# Design review: a minibinder against a HicB family protein

The binder covered a surface made of strands, an acidic loop and a neighbouring helix on its target, a HicB family protein from Bacillota. In the 75-residue starting design, the first strand paired with a target strand, while a helix lay across the target's sheet. All structures were computer models, and all binding outcomes were predicted from them rather than measured.

Target sequence: MISSLMEYNGYHAKVEFDQEDQIFIGLVLGINDSLNFHGESVKELTQSMHDCIDNYFDYCKKIGKEPERDFHKA

Starting binder: LPRLVKYKMRVFVQKVPGRTERRMMRIIKKVLPMIFRYLMENRGVRGMEVLDMYPHKPSPTQTRYVVEVEVLQEA

In silico complex, binder last:
């Protein structure tokens, strides 16, 4: 099993490759909310991660919530 | 005598432009086992059950899927 760590805007994500569907699946780590993204290429995966996290920031801003941060810094 | 706590959580899955709803459903079915395995290994989760699933549009150009799940976690 191969996994790698991606980073964007202070968040980290674990990535796994699904051979059956030939897709990368990403999971944002270290927060209570479960944020997930995917892509069929590294370029698509990267954009999907950025959109996923940007949407989270936009949502938090709209409802007045402070975005959760990675708990592992403590 | 394991102590188990039951709670609800939301799983958000980012849609990629151009993916059909059917394709996204298949992708979500791949995402859920990955999340369950992660929760088992890192959070003591022993069960996870899908309660509801629906699309959500946080902006005119963005769609994500919300999967509501019930989680059974060791205390």
């Amino acid at each position: 099993m191969i996994s790698s760590l991606m980073e964007y805007n202070g968040y980290h994500a674990k990535v796994e490759f699904d051979q059956e569907d030939q897709i990368f699946i990403g999971l944002v780590l270290g927060i209570n909310d479960s944020l997930n993204f995917h892509g069929e290429s590294v370029k698509e995966l990267t954009q999907s991660m950025h959109d996923c996290i940007d949407n989270y920031f936009d949502y938090c801003k709209k409802i007045g919530k402070e975005p959760e941060r990675d708990f592992h810094k403590a | 005598l394991p102590r188990l706590v039951k709670y609800k959580m939301r799983v958000f899955v980012q849609k990629v432009p151009g993916r059909t709803e059917r394709r996204m459903m298949r992708i979500i079915k791949k995402v859920l086992p990955m999340i369950f395995r992660y929760l088992m290994e890192n959070r003591g989760v022993r069960g996870m059950e899908v309660l509801d699933m629906y699309p959500h549009k946080p902006s005119p150009t963005q769609t994500r899927y919300v999967v509501e799940v019930e989680v059974l976690q060791e205390a």

Each variant was made from the best design so far, the incumbent, and compared with it.

## 1. Tyr7Arg

Tyr7, on the binder's first strand, had no stable contact with the target. When it became arginine, predicted affinity increased, and the mutation was carried forward. Arg7 made no lasting contact either, although binder Ile35 now met target Leu27 and binder Arg64 met target Tyr59. Added positive charge may have suited the acidic target, but the contacts offered no direct explanation.

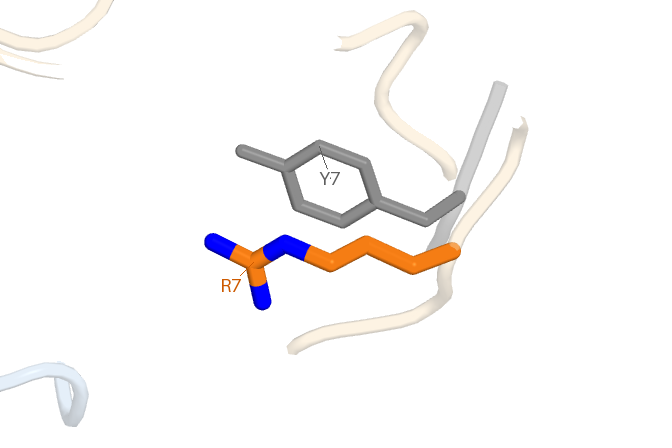
Tyr7Arg, with the old side chain gray and the new one orange; target residues, blue in other close-ups, were too distant to draw. Dashes in these pictures mark polar contacts in a single prediction; the text goes by what most predictions agree on, which may be fewer bonds.

## 2. Gln62Gly

Binder Gln62 lay in a loop, resting against target Asn55 and hydrogen-bonding to it. With Gln62Gly, the binder's modelled hold on the target was essentially unchanged, and the incumbent stayed. Glycine only grazed Asn55, suggesting that the lost hydrogen bond had contributed little overall.

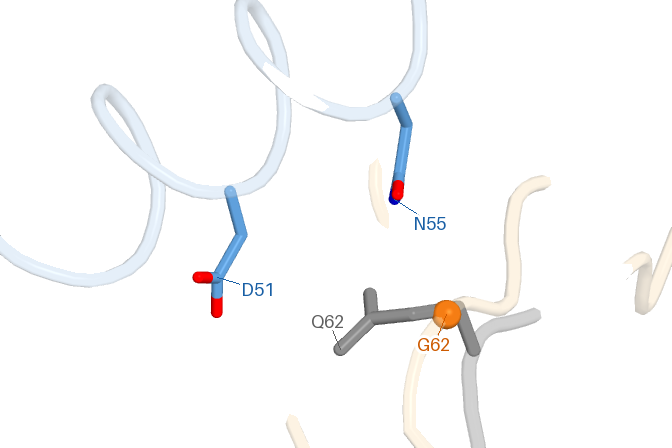
Gln62Gly beside target Asp51 and Asn55.

## 3. Met34Tyr

Met34Tyr changed a binder helix residue that lay against target Glu16 and Ile25. The predicted outcome for binding was no real change, and methionine was retained. Tyrosine kept those neighbours and hydrogen-bonded to target Asp18. Losses elsewhere, including the salt bridge from binder Lys30 to target Asp21, may have offset the gain.

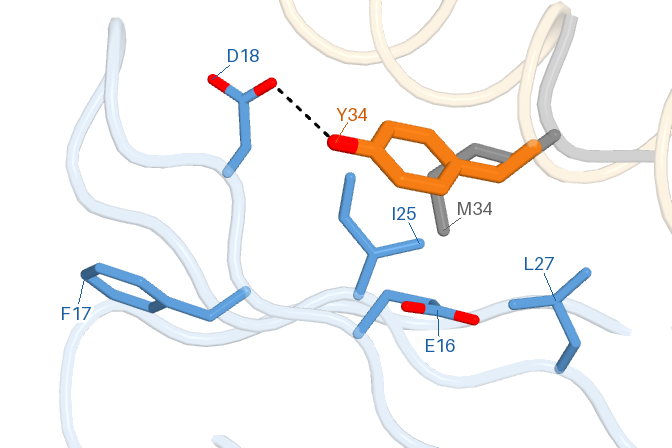
Met34Tyr among target Glu16, Asp18, Ile25 and Leu27.

## 4. Ile35Val

Ile35, in the binder's helix, touched target Leu27 and Asn36. On shortening it to valine, computed affinity rose, and this variant became the incumbent. Val35 kept the Leu27 contact but left Asn36. Binder Met34 also reached target Leu27, and binder Arg43 hydrogen-bonded to the backbone of target Ile31. The smaller side chain may have let the helix settle more comfortably on the sheet.

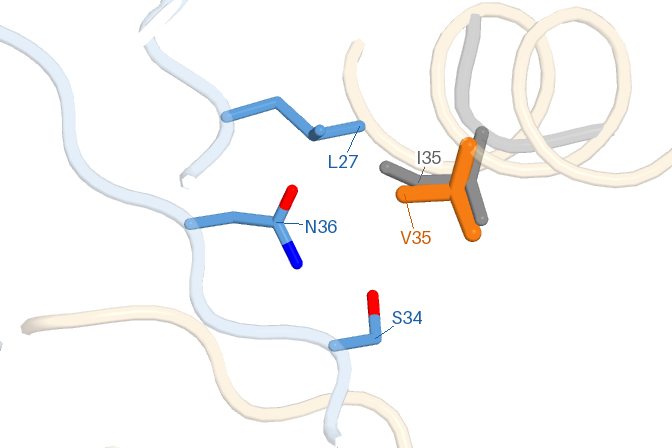
Ile35Val near target Leu27, Ser34 and Asn36.

## 5. Arg10Lys

Arg10, on the binder's first strand, only brushed target Ser34 and Tyr59. With Arg10Lys, the predicted hold stayed much the same, so the mutation was dropped. Lysine made the same glancing contacts, as might be expected of a similarly long, positive side chain. A salt bridge from binder Arg23 to target Asp21 disappeared without evident cost.

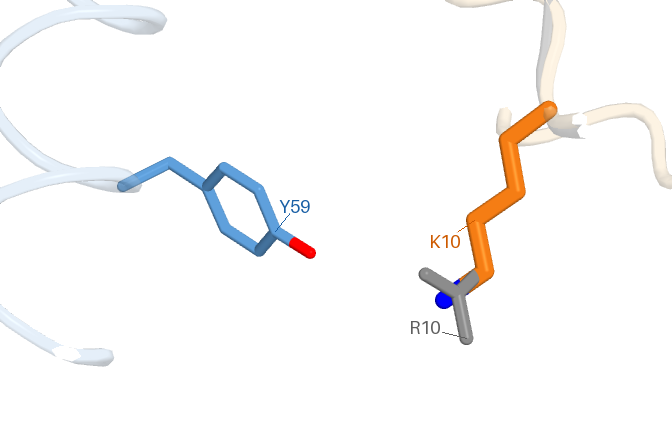
Arg10Lys beside target Tyr59.

## 6. Arg19Tyr

Arg19Tyr replaced a binder loop residue that hydrogen-bonded to target His38 and formed salt bridges with target Glu40 and Glu44. The result was a decline in predicted binding, and the incumbent stood. Tyrosine leaned on His38 and hydrogen-bonded to Glu44, but the salt bridges were gone. A neutral ring was probably a poor substitute for a positive charge beside these carboxylates.

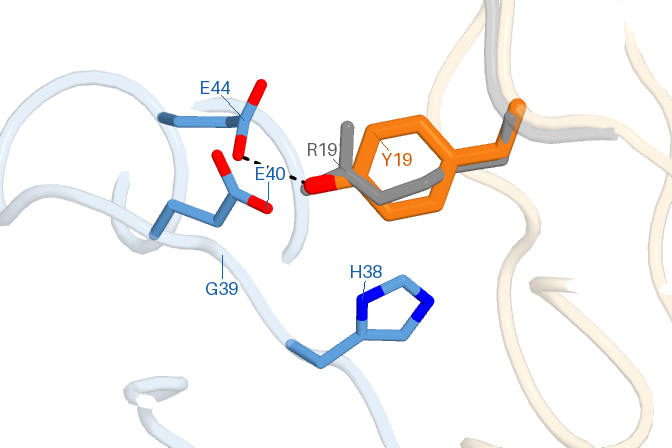
Arg19Tyr with target His38, Gly39, Glu40 and Glu44.

## 7. Ile27Tyr

Ile27 extended from the binder's helix onto target Ile23 and His38. When tyrosine took its place, expected affinity fell sharply, and the variant was rejected. Tyr27 still touched His38 but lost Ile23. Its long, rigid ring and polar tip probably fitted badly where a compact aliphatic group had sat between helix and sheet.

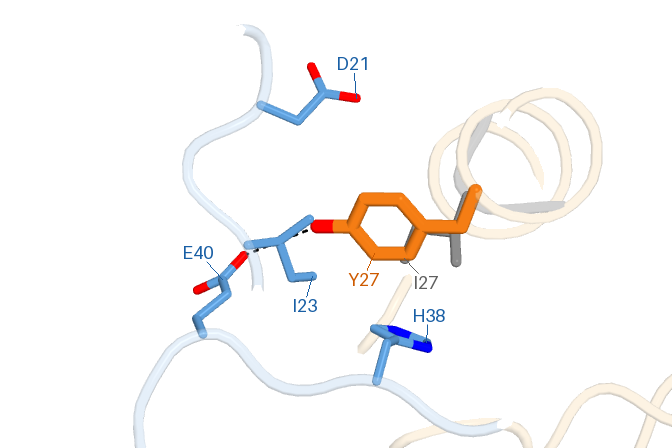
Ile27Tyr among target Asp21, Ile23, His38 and Glu40.

## 8. Val11Glu

Val11, on the binder's pairing strand, rested against target Ser34. With Val11Glu, the modelled grip loosened, so valine stayed. Glutamate hydrogen-bonded to target Ser34 and Asn36, but neighbouring binder Phe12 lost its backbone pairing with those same residues and its contact with target Leu35. The new side-chain bonds apparently came at the expense of more valuable bonds between the strands.

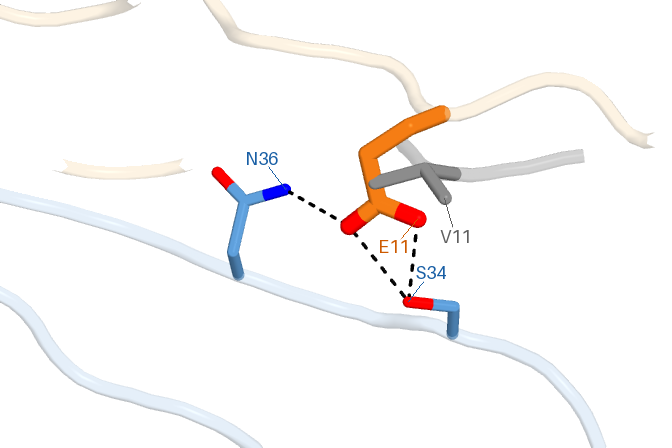
Val11Glu beside target Ser34 and Asn36.

## 9. Gln62Asn

Gln62Asn shortened the binder loop residue that touched target Asp51 and hydrogen-bonded to target Asn55. Predicted binding showed no appreciable change, and the incumbent remained. Asparagine preserved the hydrogen bond but no longer reached Asp51, while binder Arg64 gained a bond to the backbone of Asn55. The length of the amide side chain seemed to matter little.

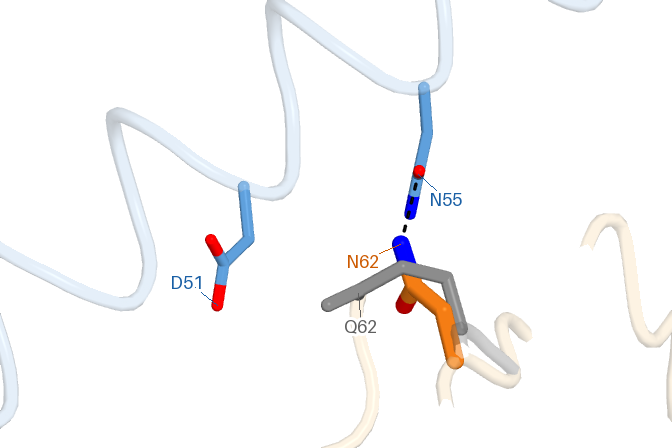
Gln62Asn near target Asp51 and Asn55.

## 10. Pro58Asn

Binder Pro58 sat in a loop against target Asn55, its backbone hydrogen-bonded to target Lys62. After mutation to asparagine, computed affinity stayed put, and proline was kept. Asn58 only skimmed those residues, and binder Gln62 lost its packing against target Asp51. This loop's contacts with the target helix were probably a minor support.

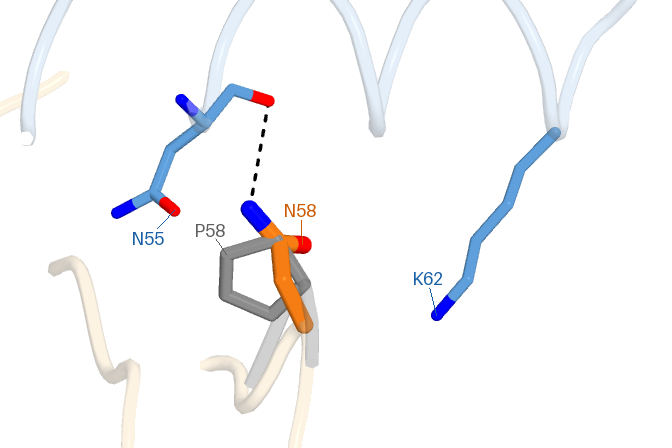
Pro58Asn with target Asn55 and Lys62.

## 11. Ile27Trp

Tryptophan replaced Ile27, the binder helix residue seated on target Ile23 and His38. With this mutation, the predicted hold weakened greatly, and the incumbent stood. Trp27 touched both residues, but binder Arg23 lost its bridge to target Asp21 and binder Gln62 its packing against target Asp51. Similar losses had been tolerated in other variants, so the contacts alone did not explain the drop. As with tyrosine, excess bulk was the likely cause.

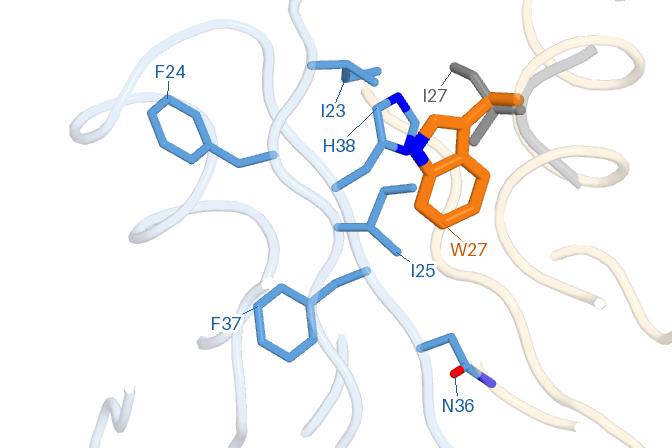
Ile27Trp among target Ile23, Ile25, Asn36 and His38.

## 12. Val16Ala

Val16Ala trimmed a binder loop residue that contacted target His38 and Glu44. The computed outcome for binding was about the same, and the mutation was not adopted. Alanine stayed against His38 and gave up Glu44, while binder Lys30 lost its bridge to target Asp21. A small nonpolar group appeared to be enough here.

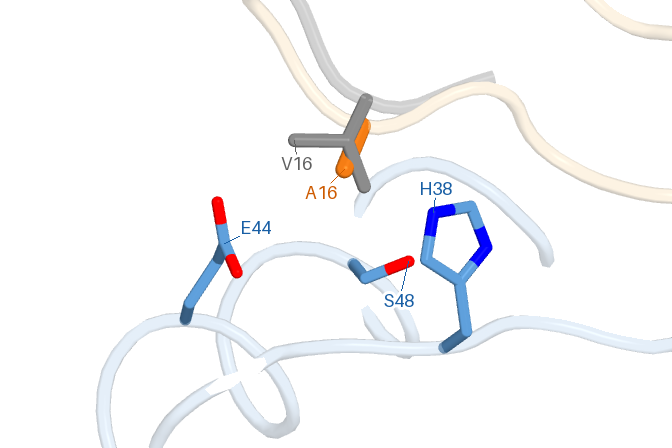
Val16Ala near target His38, Glu44 and Ser48.

## 13. Ile27Val

Ile27Val removed a carbon from the binder helix side chain touching target Ile23 and His38. Predicted affinity held roughly steady, and isoleucine remained. Valine kept His38 and lost Ile23, just as tyrosine had. Their very different outcomes suggested that the aromatic variants had suffered from their size or shape, more than from any missing Ile23 contact.

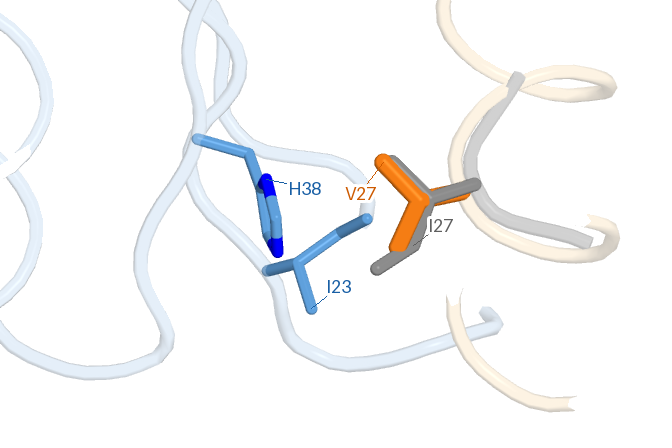
Ile27Val beside target Ile23 and His38.

## 14. Lys30Asp

Lys30, on the binder's helix, formed salt bridges with target Asp18, Glu20 and Asp21. With Lys30Asp, the modelled hold was little altered, and the incumbent stayed. Aspartate still touched Asp18 but placed negative charge near both Asp18 and Asp21. The contacts did not account for this tolerance, though water may have screened the charges.

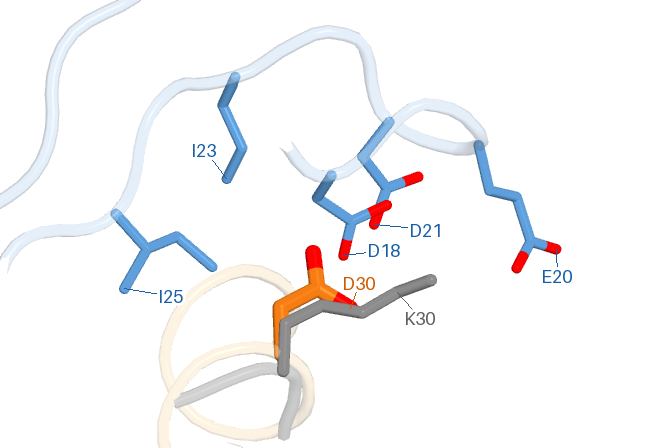
Lys30Asp facing target Asp18, Glu20 and Asp21.

## 15. Val16Lys

Val16Lys put a long, charged side chain in the binder loop where valine had touched target His38 and Glu44. The outcome was a steep decline in predicted binding, and the variant was discarded. Lysine touched the same residues without forming a salt bridge to Glu44. Binder Gln14 lost its hydrogen bond to the backbone of target Cys52, and binder Arg19 its packing against target Glu40, while the binder's first strand gained contacts at target Asn32 and Asp33. Since alanine had been tolerated, accommodating lysine's length or charge probably shifted the interface unfavorably.

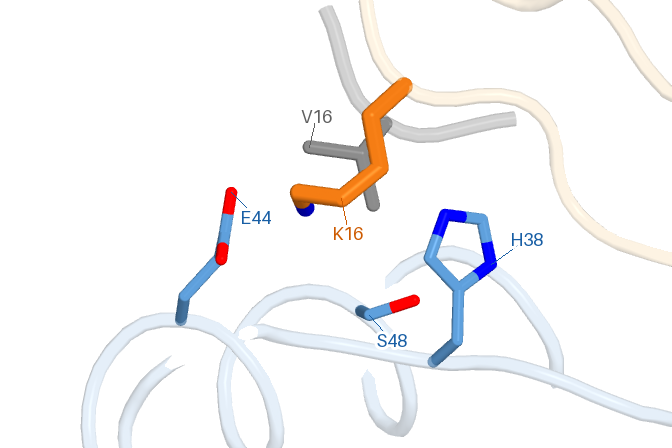
Val16Lys with target His38, Glu44 and Ser48.

## 16. Gln62His

Gln62, in its binder loop, contacted target Asp51 and hydrogen-bonded to target Asn55. When it became histidine, expected affinity hardly moved, and glutamine was retained. The ring lay against Asn55 without a hydrogen bond, and binder Pro58 lost contact with that residue. Together with glycine and asparagine, this pointed to a permissive position.

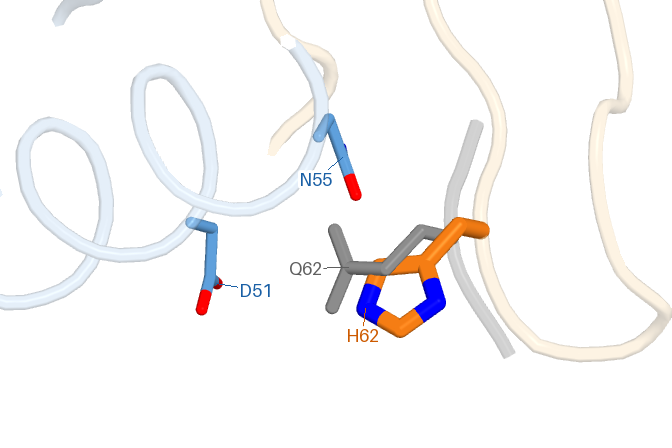
Gln62His beside target Asp51 and Asn55.

## 17. Arg26His

Arg26, in the binder's helix, made a salt bridge with target Asp21. With Arg26His, the computed grip was about as firm as before, and the incumbent remained. Histidine hydrogen-bonded to Asp21 instead, while binder Met34 lost contact with target Leu27. A full positive charge seemed unnecessary at this spot.

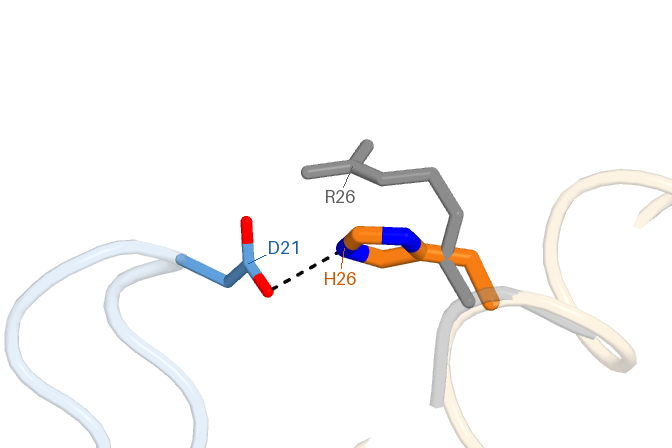
Arg26His next to target Asp21.

## 18. Arg10Asn

Arg10Asn removed the charge from a binder strand residue that only grazed target Ser34 and Tyr59. The prediction for binding was no meaningful change, so arginine stayed. Asparagine kept just a faint contact with Ser34. As the lysine variant had also suggested, this side chain probably contributed little to the incumbent's interface.

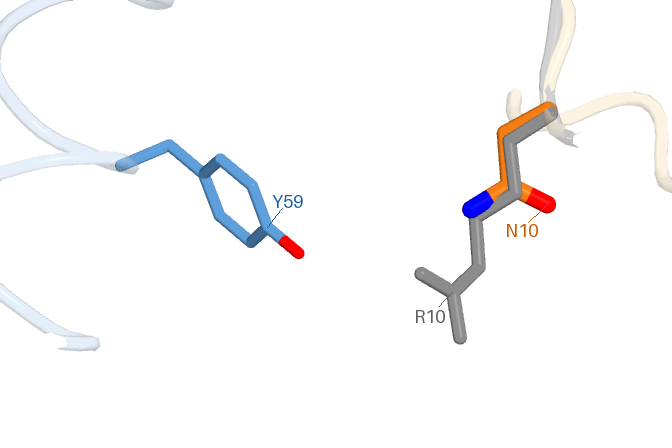
Arg10Asn near target Tyr59.

## 19. Arg64Leu

Arg64, on the binder's third strand, lay against target Tyr59. On its replacement by leucine, predicted affinity increased, and the variant became the incumbent. Leu64 nestled against target Asn55 and Tyr56. Binder Met9 reached target Asp33, and the backbone of binder Arg10 bonded to target Asp33 and Ser34, although binder Met34 lost target Lys14 and Leu27. A compact hydrophobic residue probably suited this partly aromatic face of the target helix and allowed the strand pairing to extend.

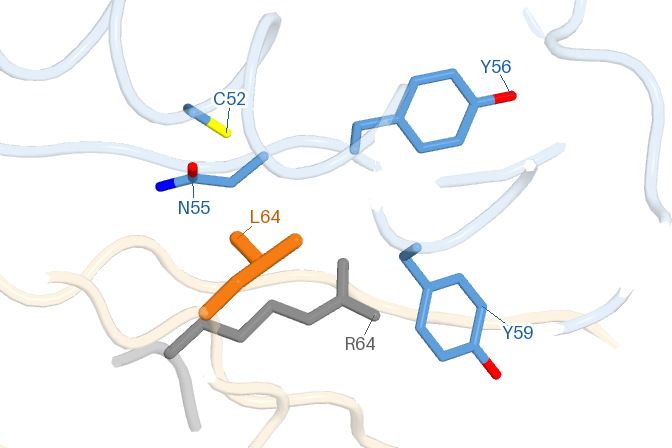
Arg64Leu among target Cys52, Asn55, Tyr56 and Tyr59.

## The final design

The best design overall combined Tyr7Arg, Ile35Val and Arg64Leu. It was predicted to bind far better than the start, and its interface was modelled with confidence.

Final binder: LPRLVKRKMRVFVQKVPGRTERRMMRIIKKVLPMVFRYLMENRGVRGMEVLDMYPHKPSPTQTLYVVEVEVLQEA

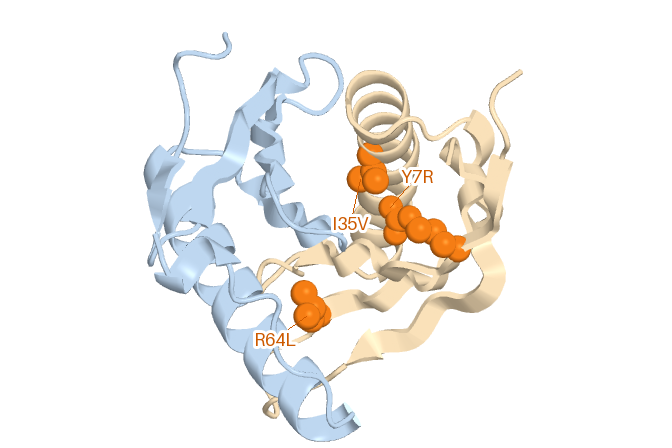
The whole final complex, with the target pale blue, the binder pale orange and the side chains changed by Tyr7Arg, Ile35Val and Arg64Leu as orange spheres.

## What this target wants from a binder

The predictions favored intact backbone pairing of binder Arg10, Phe12 and Gln14 with target Ser34 and Asn36, accompanied by valine rather than glutamate at binder position 11. Against the target helix, they preferred leucine to arginine at binder position 64. Binder Phe12, Tyr54, His56 and Val66 also gathered around target Tyr59, although none was varied.

Over the target sheet, the models favored compact aliphatic binder residues: isoleucine or valine at 27, valine or alanine at 16, and valine at 35. Arginine was preferred to tyrosine at binder position 19, beside target Glu40 and Glu44, and for less clear reasons at position 7. Binder positions 10, 26, 30, 34, 58 and 62 tolerated the substitutions tried. The choices most to avoid, by these predictions, both crowded target His38: a large aromatic ring at binder position 27 and lysine at binder position 16.